# Side-chain swaps in an antibody Fv modelled against a bacterial YkoF domain

The target is a bacterial protein containing a putative thiamin/hydroxymethyl pyrimidine-binding YkoF domain. Its site spans a helix bearing Asp19, Tyr22, Arg26 and Ser30, a loop from Gly32 to Thr36, and a strand from Val43 to Gly46. All structures and binding effects described here are computed, and none has been measured.

Target sequence: MLITAQFSIYPLKVENYGDYVYDTVRIVKSFGLDVTVGPTSSVTYGDSELIFKAFNEVMRQFEGKVHFVFVITLSNACPKP

Starting Fv: VH: EVQLVESGGGLVQPKGSLKLSCAASGFTFSIFSMNWVRQAPGKGLEWVARIQTKSYSSVTYYADSVKDRFTISRDDSQSMLYLQMNNLKTEDTAMYYCVRSPFEYWGQGTSVTVSS VL: DIQMTQSPASLSASVGETVTITCRASGNIRGGLAWFQQKQGKSPQLLVYNADSLADGVPSRFSGSGSGTQYSLKINSLQPEDFGSYYCQHTYRKPYTFGGGTKLEIK

The predicted pose of the binder on its target:
């Protein structure tokens, strides 16, 4: 189904936190999804199965490298055409 | 199932023009960025162009080798991707692939030969 | 632009052997690297993305590794269907350039 996902990554106990924010956006884009980057969060729009695959890949790429909080808000009510 | 079918290839003379098409099916075309990748005979792969979705203003990107000569475009209502190739050179001779980001789905390609 | 240097250009191996193909990037690509297999007369197929993530349906005998500027594709226990050409591509920033390819031939 088509959804909007707002997401933010919060790496913990690292000085290079901005690198992980950049990596998160790059990984989501690498699934063919476009991303609008905001000052506190990012937004993507697309197929829910693809978006969940992208988010799972973000978590897998950070596994064993950095602890994080990944905040995700999903909606089917305001899809961006 | 995701399908990408290229067409419009052929033999063309140098400085000529050709428009390639890619028909997409099996997915919601309008929400995916799309690419063209080419491969000269017996050579490796070369990324050619990318177009973003309409929601992101359909921004286009080109490899330096084709910039100002090639134009990528899309028609979301017909699920079509296009590549307008102008001022063709012999080094543009290649198989041209339609590719959905993130480069997981490729068409079978359409052959372009630029020769006198 | 980030250039990809792939080696070797060709490689001969027997069924059952283990082979490794390498790619070096001219700048740090932070794991934004994909590997493709292309069989003769066919379009490329994605094997690995983000350096070490296996694409759906790809056998586990394929594995990717690396970080920074150095990346490798390892194929354990070669099968007859694994012979063909292999390409790396960085996906870190545009343009998304490919390596020169490696032709894997049966010995």
């Amino acid at each position: 189904m088509l959804i909007t996902a707002q997401f933010s990554i919060y790496p913990l106990k690292v000085e290079n936190y901005g690198d992980y924010v950049y990596d998160t956006v790059r990984i989501v884009k690498s699934f063919g999804l476009d991303v609008t980057v905001g000052p506190t969060s990012s937004v993507t729009y697309g197929d829910s199965e693809l978006i969940f695959k992208a988010f799972n890949e973000v978590m897998r790429q950070f596994e064993g490298k950095v602890h994080f909080v990944f905040v995700i808000t999903l909606s089917n009510a305001c899809p961006k055409p | 199932e995701v399908q990408l079918v290229e067409s419009g290839g052929g033999l063309v003379q140098p400085k000529g023009s050709l428009k390639l098409s890619c028909a997409a099916s099996g997915f919601t075309f309008s929400i995916f960025s799309m690419n063209w990748v080419r491969q000269a005979p017996g050579k490796g792969l070369e990324w050619v162009a990318r177009i973003q979705t309409k929601s992101y203003s359909s921004v286009t990107y080109y490899a330096d080798s084709v910039k100002d000569r090639f134009t990528i475009s899309r028609d979301d209502s017909q699920s079509m991707l296009y590549l307008q190739m102008n001022n063709l050179k012999t080094e543009d001779t290649a198989m041209y692939y339609c590719v959905r980001s993130p480069f997981e789905y490729w068409g079978q390609g359409t052959s372009v030969t630029v020769s006198s | 632009d980030i250039q990809m240097t792939q080696s070797p250009a060709s490689l001969s191996a027997s069924v059952g052997e283990t082979v490794t193909i390498t790619c070096r990037a001219s700048g740090n690509i932070r794991g934004g690297l994909a590997w493709f297999q292309q069989k003769q007369g066919k379009s490329p197929q994605l094997l690995v993305y983000n350096a070490d993530s296996l694409a759906d349906g790809v056998p586990s005998r394929f594995s990717g590794s690396g970080s920074g500027t150095q990346y490798s594709l390892k194929i354990n226990s070669l099968q007859p269907e694994d012979f063909g050409s292999y390409y790396c591509q960085h996906t870190y920033r545009k343009p998304y350039t490919f390596g020169g390819g490696t032709k894997l031939e049966i010995k």

Numbering is sequential along each chain. Antibody residues are marked heavy or light, and unmarked residues belong to the target. Each mutant is made from, and compared with, the current lead, initially the starting Fv.

## Heavy I31Y/S33Y/P102Q with light G32W

In CDR-H1, heavy Ile31 rests against Leu2 and Tyr45 to Asp47, and heavy Ser33 hydrogen-bonds to Asp34. Heavy Pro102 covers Ser30 and Phe31, while light Gly32 grazes Arg26. The swaps are predicted to weaken binding. No reliable pose emerges, perhaps because four larger side chains crowd the interface.

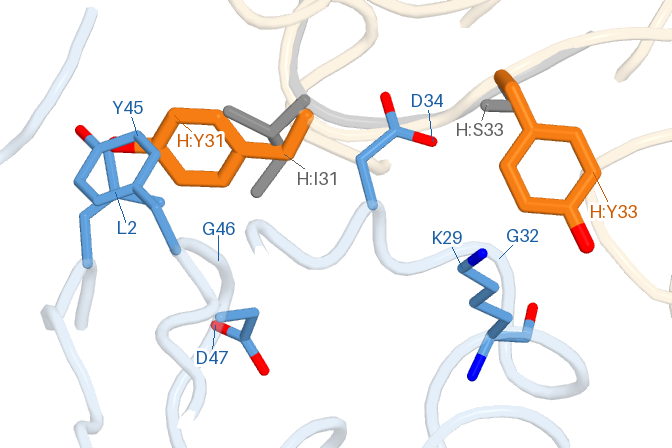
Heavy I31Y/S33Y overlaid on the earlier pose near Asp34 and Tyr45, with old side chains gray, new ones orange and target residues blue. Here and below, any dashes link polar atoms that lie close in one sampled model; some don't hold up in repeat predictions, and the text doesn't count them.

## Heavy Y56S with light N50G

Heavy Tyr56 in CDR-H2 lies along Asp34 to Thr36 and hydrogen-bonds to the target backbone. Light Asn50 bonds to Arg26, Glu57 and Gln61. Shrinking both is computed to be unfavorable. The pose becomes uncertain, plausibly because two well-connected side chains disappear together.

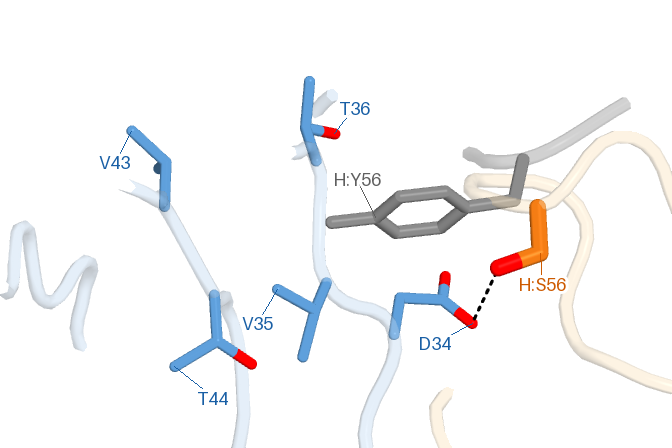
Heavy Y56S beside Asp34, Val35 and Thr36.

## Heavy F32Y/Y56F/S101Y with light Y92D

Besides heavy Tyr56, these swaps replace heavy Phe32 against Leu50, heavy Ser101 against Gly32, and light Tyr92 against Tyr22 and Arg26. Weaker binding is predicted, without a dependable pose. Added bulk beside Gly32 or the lost ring beside Tyr22 could be responsible.

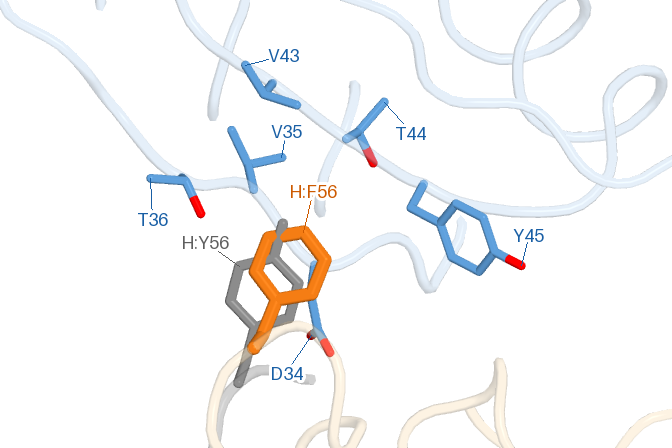
Heavy Y56F near Asp34 to Thr36 and Val43 to Tyr45.

## Heavy Y56E with light R30K

Heavy Tyr56 covers the target loop, and light Arg30 in CDR-L1 forms salt bridges with Asp19 and Asp23. This pair is computed to be unfavorable and cannot be placed with confidence. Lysine keeps the positive charge, but glutamate exchanges a ring for a carboxylate that Asp34 may repel.

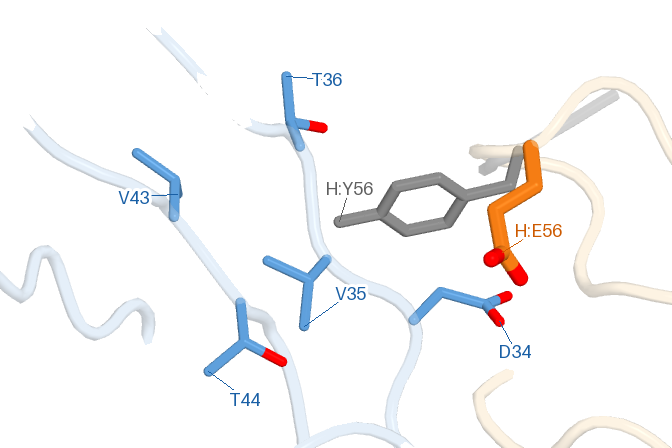
Heavy Y56E overlaid on the earlier pose near Asp34 and Thr36.

## Heavy F32S/Y56F

Heavy Phe32 contacts Leu50, and heavy Tyr56 offers the loop both a ring and a hydroxyl. Predicted binding is essentially unchanged, so the starting Fv remains the current lead. Heavy Ser32 finds no stable partner, and light Asp56 loses its salt bridge to Lys53. Heavy Phe56 still covers Asp34 to Thr36 without the hydrogen bonds, suggesting that the hydroxyl is dispensable.

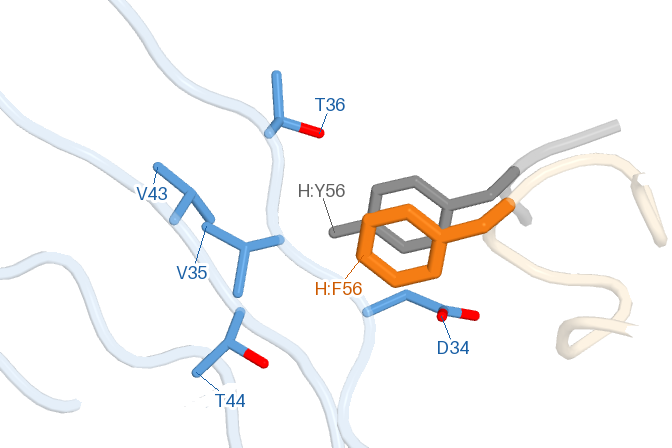
Heavy Y56F alongside Asp34, Val35 and Thr36.

## Heavy P102V with light S53A

Heavy Pro102 in CDR-H3 sits on Ser30 and Phe31, while light Ser53 in CDR-L2 hydrogen-bonds to Glu57, Arg60 and Gln61. The mutant is predicted to bind more weakly, and its placement is unresolved. Valine's branching may fit poorly, and alanine has no hydroxyl to offer.

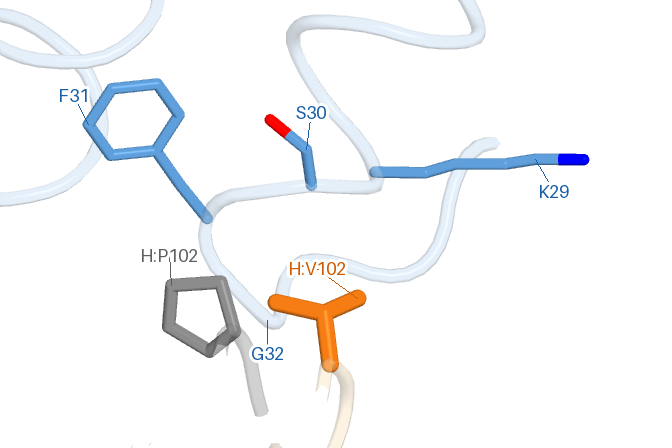
Heavy P102V near Ser30 and Phe31.

## Heavy Q52L with light G32D/D52N/T91S

Heavy Gln52 lies against Asp34, light Gly32 and light Thr91 skim Arg26, and light Asp52 pairs with Arg60. Together the swaps are computed to be unfavorable, leaving no trustworthy pose. Possible costs include a greasy leucine beside a carboxylate and the loss of the charge facing Arg60.

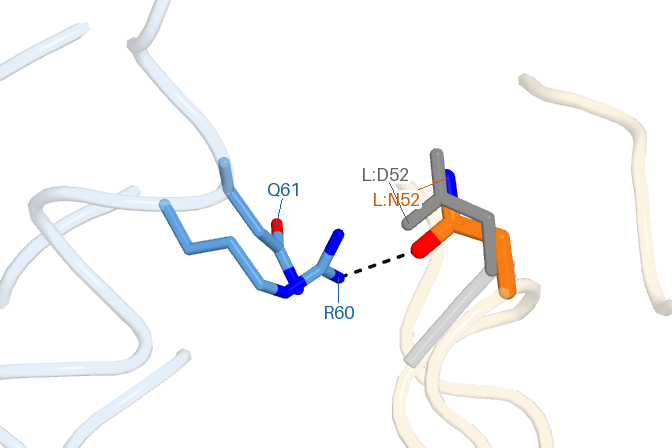
Light D52N beside Arg60 and Gln61.

## Heavy Q52R/Y56F

Heavy Gln52 and heavy Tyr56 both meet Asp34 from CDR-H2. Their replacement is predicted to strengthen binding, and this mutant becomes the current lead. Heavy Arg52 forms a salt bridge with Asp34 and bonds to the Val35 backbone, despite approaching the like-charged Lys29. Heavy Phe56 keeps the ring contacts. Arginine is the likelier source of the gain, although it is not tested alone.

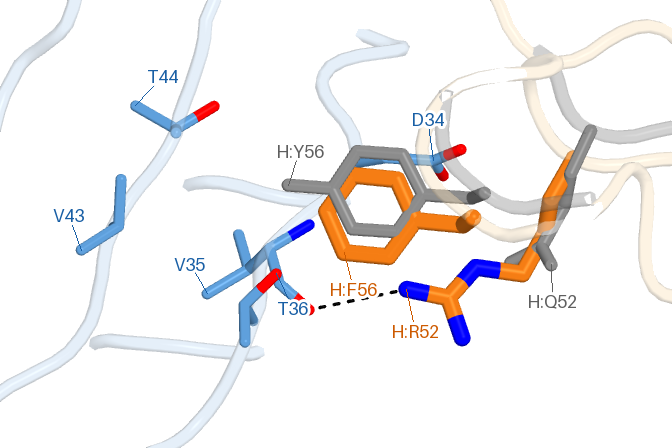
Heavy Q52R/Y56F beside Asp34, Val35 and Thr36.

## Heavy S33L/S55V/P102L with light R30Y

Heavy Ser33 bonds to Asp34, heavy Ser55 brushes Pro81, heavy Pro102 meets Ser30 and Phe31, and light Arg30 pairs with Asp19 and Asp23. Predicted binding weakens greatly, and no clear pose is found. Removing polar partners from three aspartates is a plausible cause.

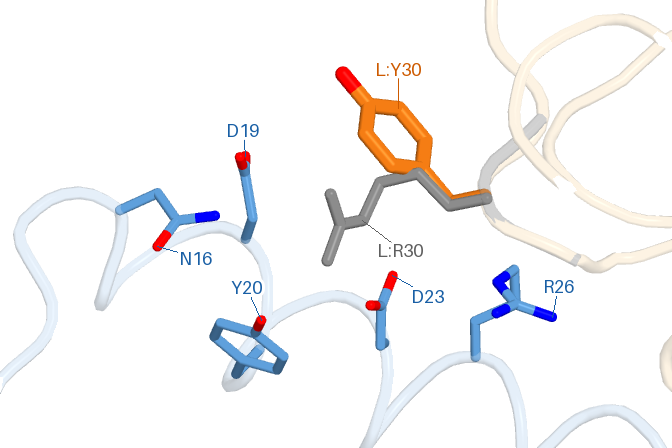
Light R30Y overlaid on the earlier pose near Asp19 and Asp23.

## Heavy S55V/P102A/E104I with light G32D

Heavy Ser55 and light Gly32 only graze Pro81 and Arg26, respectively. Heavy Pro102 lies on Ser30 and Phe31, and heavy Glu104 has no consistent partner. The combination is computed to be strongly favorable and becomes the current lead.

Light Asp32 forms a salt bridge with Arg26 and a hydrogen bond with Tyr22. Heavy Val55 nestles against Tyr45 and Pro81, heavy Ala102 rests on Ser30, and heavy Ile104 just reaches it. Heavy Arg52 gains a bond to Thr36 and heavy Ser101 one to the Gly32 backbone, while light Arg30 loses its bridge to Asp23. Charge pairing and closer packing probably both contribute. Light G32D and heavy S55V also occur in unfavorable mutants, so context appears to matter.

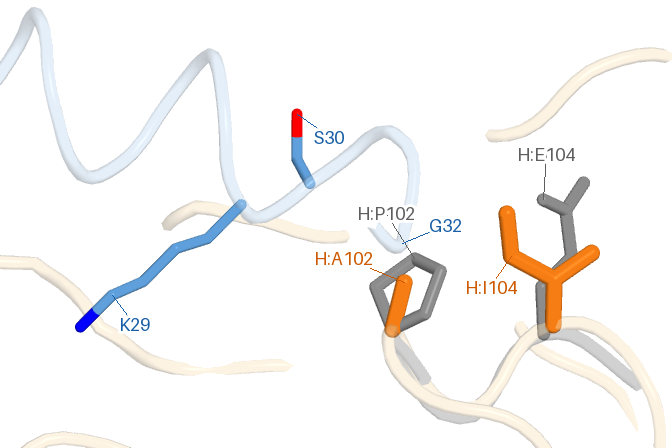
Heavy P102A/E104I near Lys29, Ser30 and Gly32, with the earlier binder overlaid on the new pose.

## Heavy I31T/I104N with light G31K

Heavy Ile31 contacts Tyr45 to Asp47, heavy Ile104 skims Ser30, and the light Gly31 backbone bonds to Arg26. These swaps are predicted to strengthen binding and are carried forward in the current lead. Heavy Thr31 retains Tyr45 and Gly46, heavy Asn104 has no lasting contact, and light Lys31 merely brushes Arg26. Light Arg30 also loses its backbone bond to Arg26. The contacts do not explain the gain.

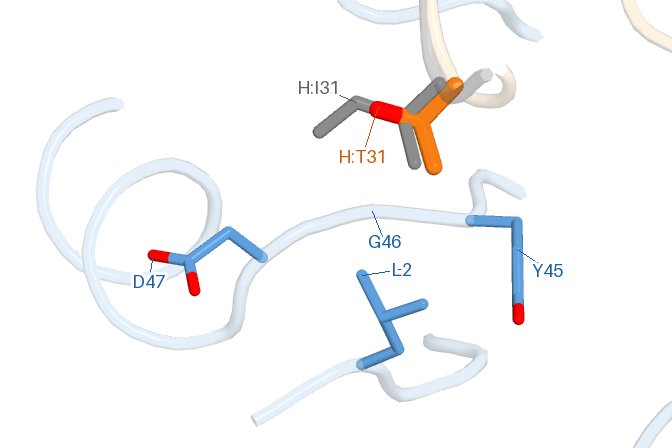
Heavy I31T near Tyr45, Gly46 and Asp47.

## Heavy F56Y/S101A with light D32L/Y49D

Heavy Phe56 spans the loop and strand, heavy Ser101 bonds to Gly32, light Asp32 holds Tyr22 and Arg26, and the framework residue light Tyr49 touches Ser30. The mutant is computed to be highly unfavorable, with no settled pose. Losing both the serine hydroxyl and the aspartate charge probably matters.

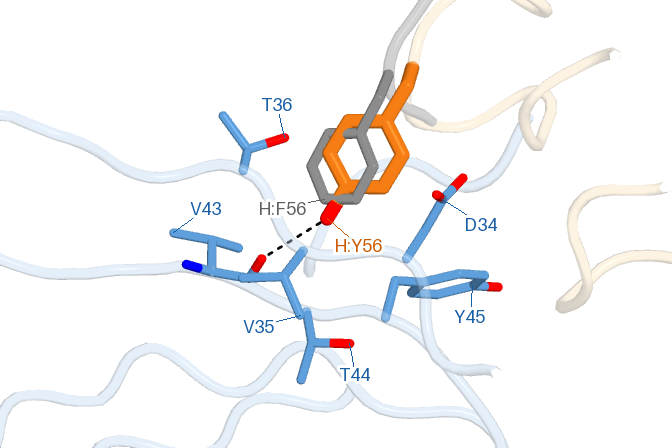
Heavy F56Y near Asp34 to Thr36 and Val43 to Tyr45.

## Heavy T31V with light Y92W

Heavy Thr31 rests on Tyr45 and Gly46, and light Tyr92 in CDR-L3 on Tyr22. These conservative swaps are predicted to weaken binding. Valine adds contact with Leu2 and tryptophan still meets Tyr22, but light Asp32 loses its salt bridge to Arg26. The larger ring may disturb that nearby pair.

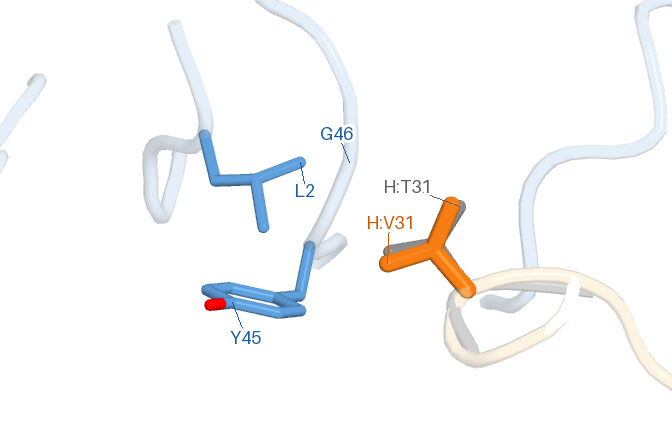
Heavy T31V beside Leu2, Tyr45 and Gly46.

## Heavy R52G/F56Y

Heavy Arg52 engages Asp34, Val35 and Thr36, and heavy Phe56 covers these along with Val43 and Thr44. A large loss of binding is predicted. Heavy Gly52 has no stable contact, heavy Tyr56 retains only Asp34, and heavy Thr53 releases it. Heavy Arg50 picks up a salt bridge to Asp34, evidently without compensating. Heavy Arg52 may therefore help organize the whole CDR-H2 contact.

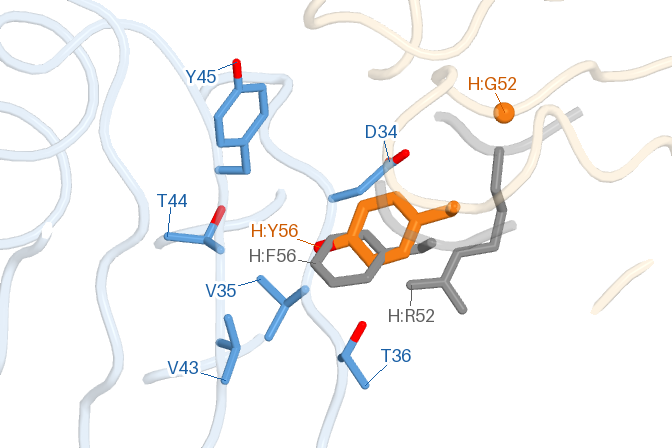
Heavy R52G/F56Y near Asp34, Val35 and Thr36.

## Heavy A102Q with light K31E/Y92L

Heavy Ala102 skims Lys29, Ser30 and Gly32, light Lys31 grazes Arg26, and light Tyr92 leans on Tyr22. The swaps are computed to be strongly unfavorable. Glutamine settles against Gly32, but leucine scarcely reaches Tyr22, and glutamate forms no salt bridge with Arg26. Light Asp32 stops packing against Arg26, although light Arg30 regains its backbone bond there. A looser fit on the helix is a possible explanation.

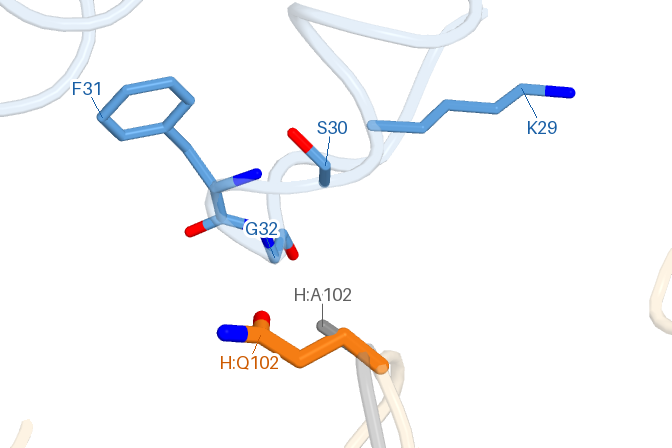
Heavy A102Q near Lys29, Ser30 and Gly32.

## Heavy S33F with light R30N/Y92H

Heavy Ser33 bonds to Asp34, light Arg30 pairs with Asp19, and both light Arg30 and light Tyr92 contact Tyr22. Predicted binding falls sharply and the pose is indeterminate. Phenylalanine cannot supply the hydrogen bond, nor asparagine the charge, so both ends of the interface may suffer.

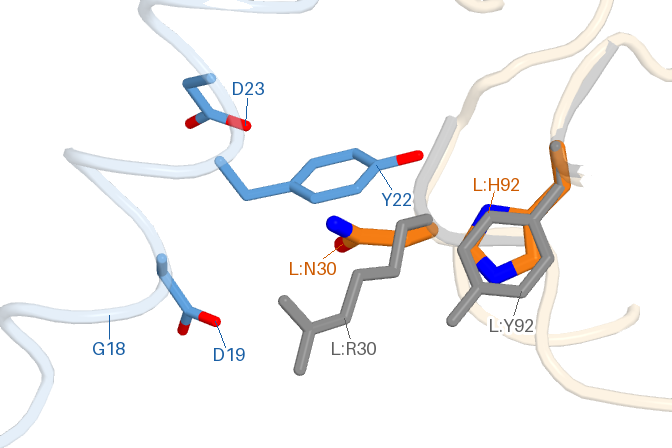
Light R30N/Y92H overlaid on the earlier pose near Asp19 and Tyr22.

## Heavy F32L/S101M with light R30G

Heavy Phe32 touches Gly32 and Leu50, heavy Ser101 bonds to the Gly32 backbone, and light Arg30 meets Asp19 and Tyr22. This mutant is computed to be markedly unfavorable and lacks a credible pose. Methionine may be too long for its position, while glycine removes the partner of Asp19.

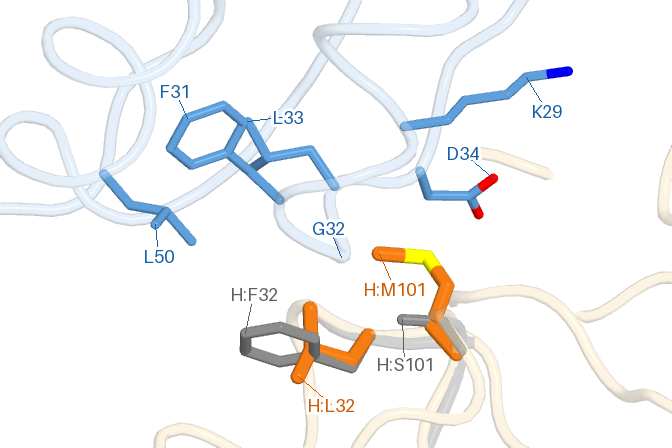
Heavy F32L/S101M overlaid on the earlier pose near Gly32 and Leu50.

## Heavy F56Y/S101Q with light Y49L

Heavy Phe56 bridges loop and strand, heavy Ser101 sits against Gly32, and light Tyr49 against Ser30. The swaps are predicted to weaken binding substantially, and the pose is doubtful. Glutamine can donate a hydrogen bond but may not fit where serine does. Neither it nor the restored tyrosine is tested alone.

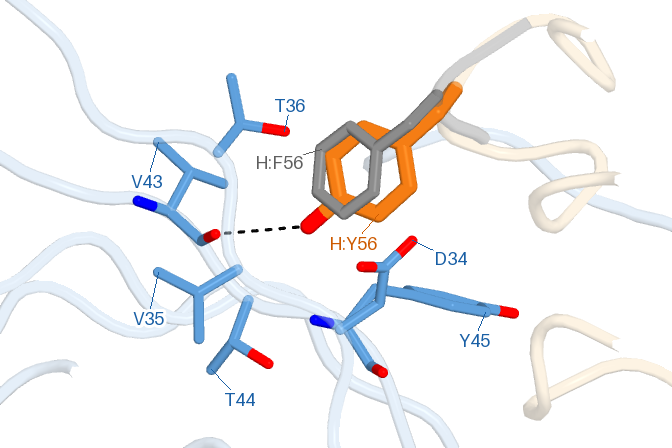
Heavy F56Y beside Asp34, Thr36 and Thr44.

## What the predictions favor at this site

The best design carries heavy I31T/Q52R/S55V/Y56F/P102A/E104N and light G31K/G32D. It is predicted to bind far more strongly than the starting Fv, with a confidently modelled interface.

Best design: VH: EVQLVESGGGLVQPKGSLKLSCAASGFTFSTFSMNWVRQAPGKGLEWVARIRTKVFSSVTYYADSVKDRFTISRDDSQSMLYLQMNNLKTEDTAMYYCVRSAFNYWGQGTSVTVSS VL: DIQMTQSPASLSASVGETVTITCRASGNIRKDLAWFQQKQGKSPQLLVYNADSLADGVPSRFSGSGSGTQYSLKINSLQPEDFGSYYCQHTYRKPYTFGGGTKLEIK

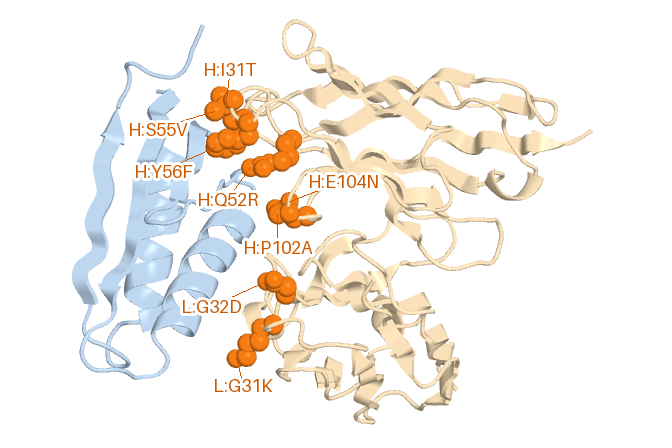
The final complex, with the target pale blue, the binder pale orange and side chains that differ from the start as orange spheres.

On the target loop, the predictions favor surrounding Asp34 with arginine at heavy 52 and small hydroxyl side chains at heavy 33 and 53. Phenylalanine at heavy 56 covers the loop and adjoining strand, while heavy Val55 and heavy Thr31 meet Tyr45. Near Ser30 and Gly32, small residues are preferred, with serine at heavy 101 and alanine at heavy 102.

On the helix, the favored arrangement matches charges, with light Asp32 facing Arg26 and light Arg30 facing Asp19, and sets light Tyr92 against Tyr22. The initial light-chain bonds to Lys53, Glu57, Arg60 and Gln61 are absent from the final interface and appear dispensable.

The predictions argue against bulk at heavy 33, 101 and 102, loss of the ring at heavy 56, replacement of light Tyr92, and disruption of the three salt bridges. Because every mutant combines several swaps, each of these preferences remains an inference.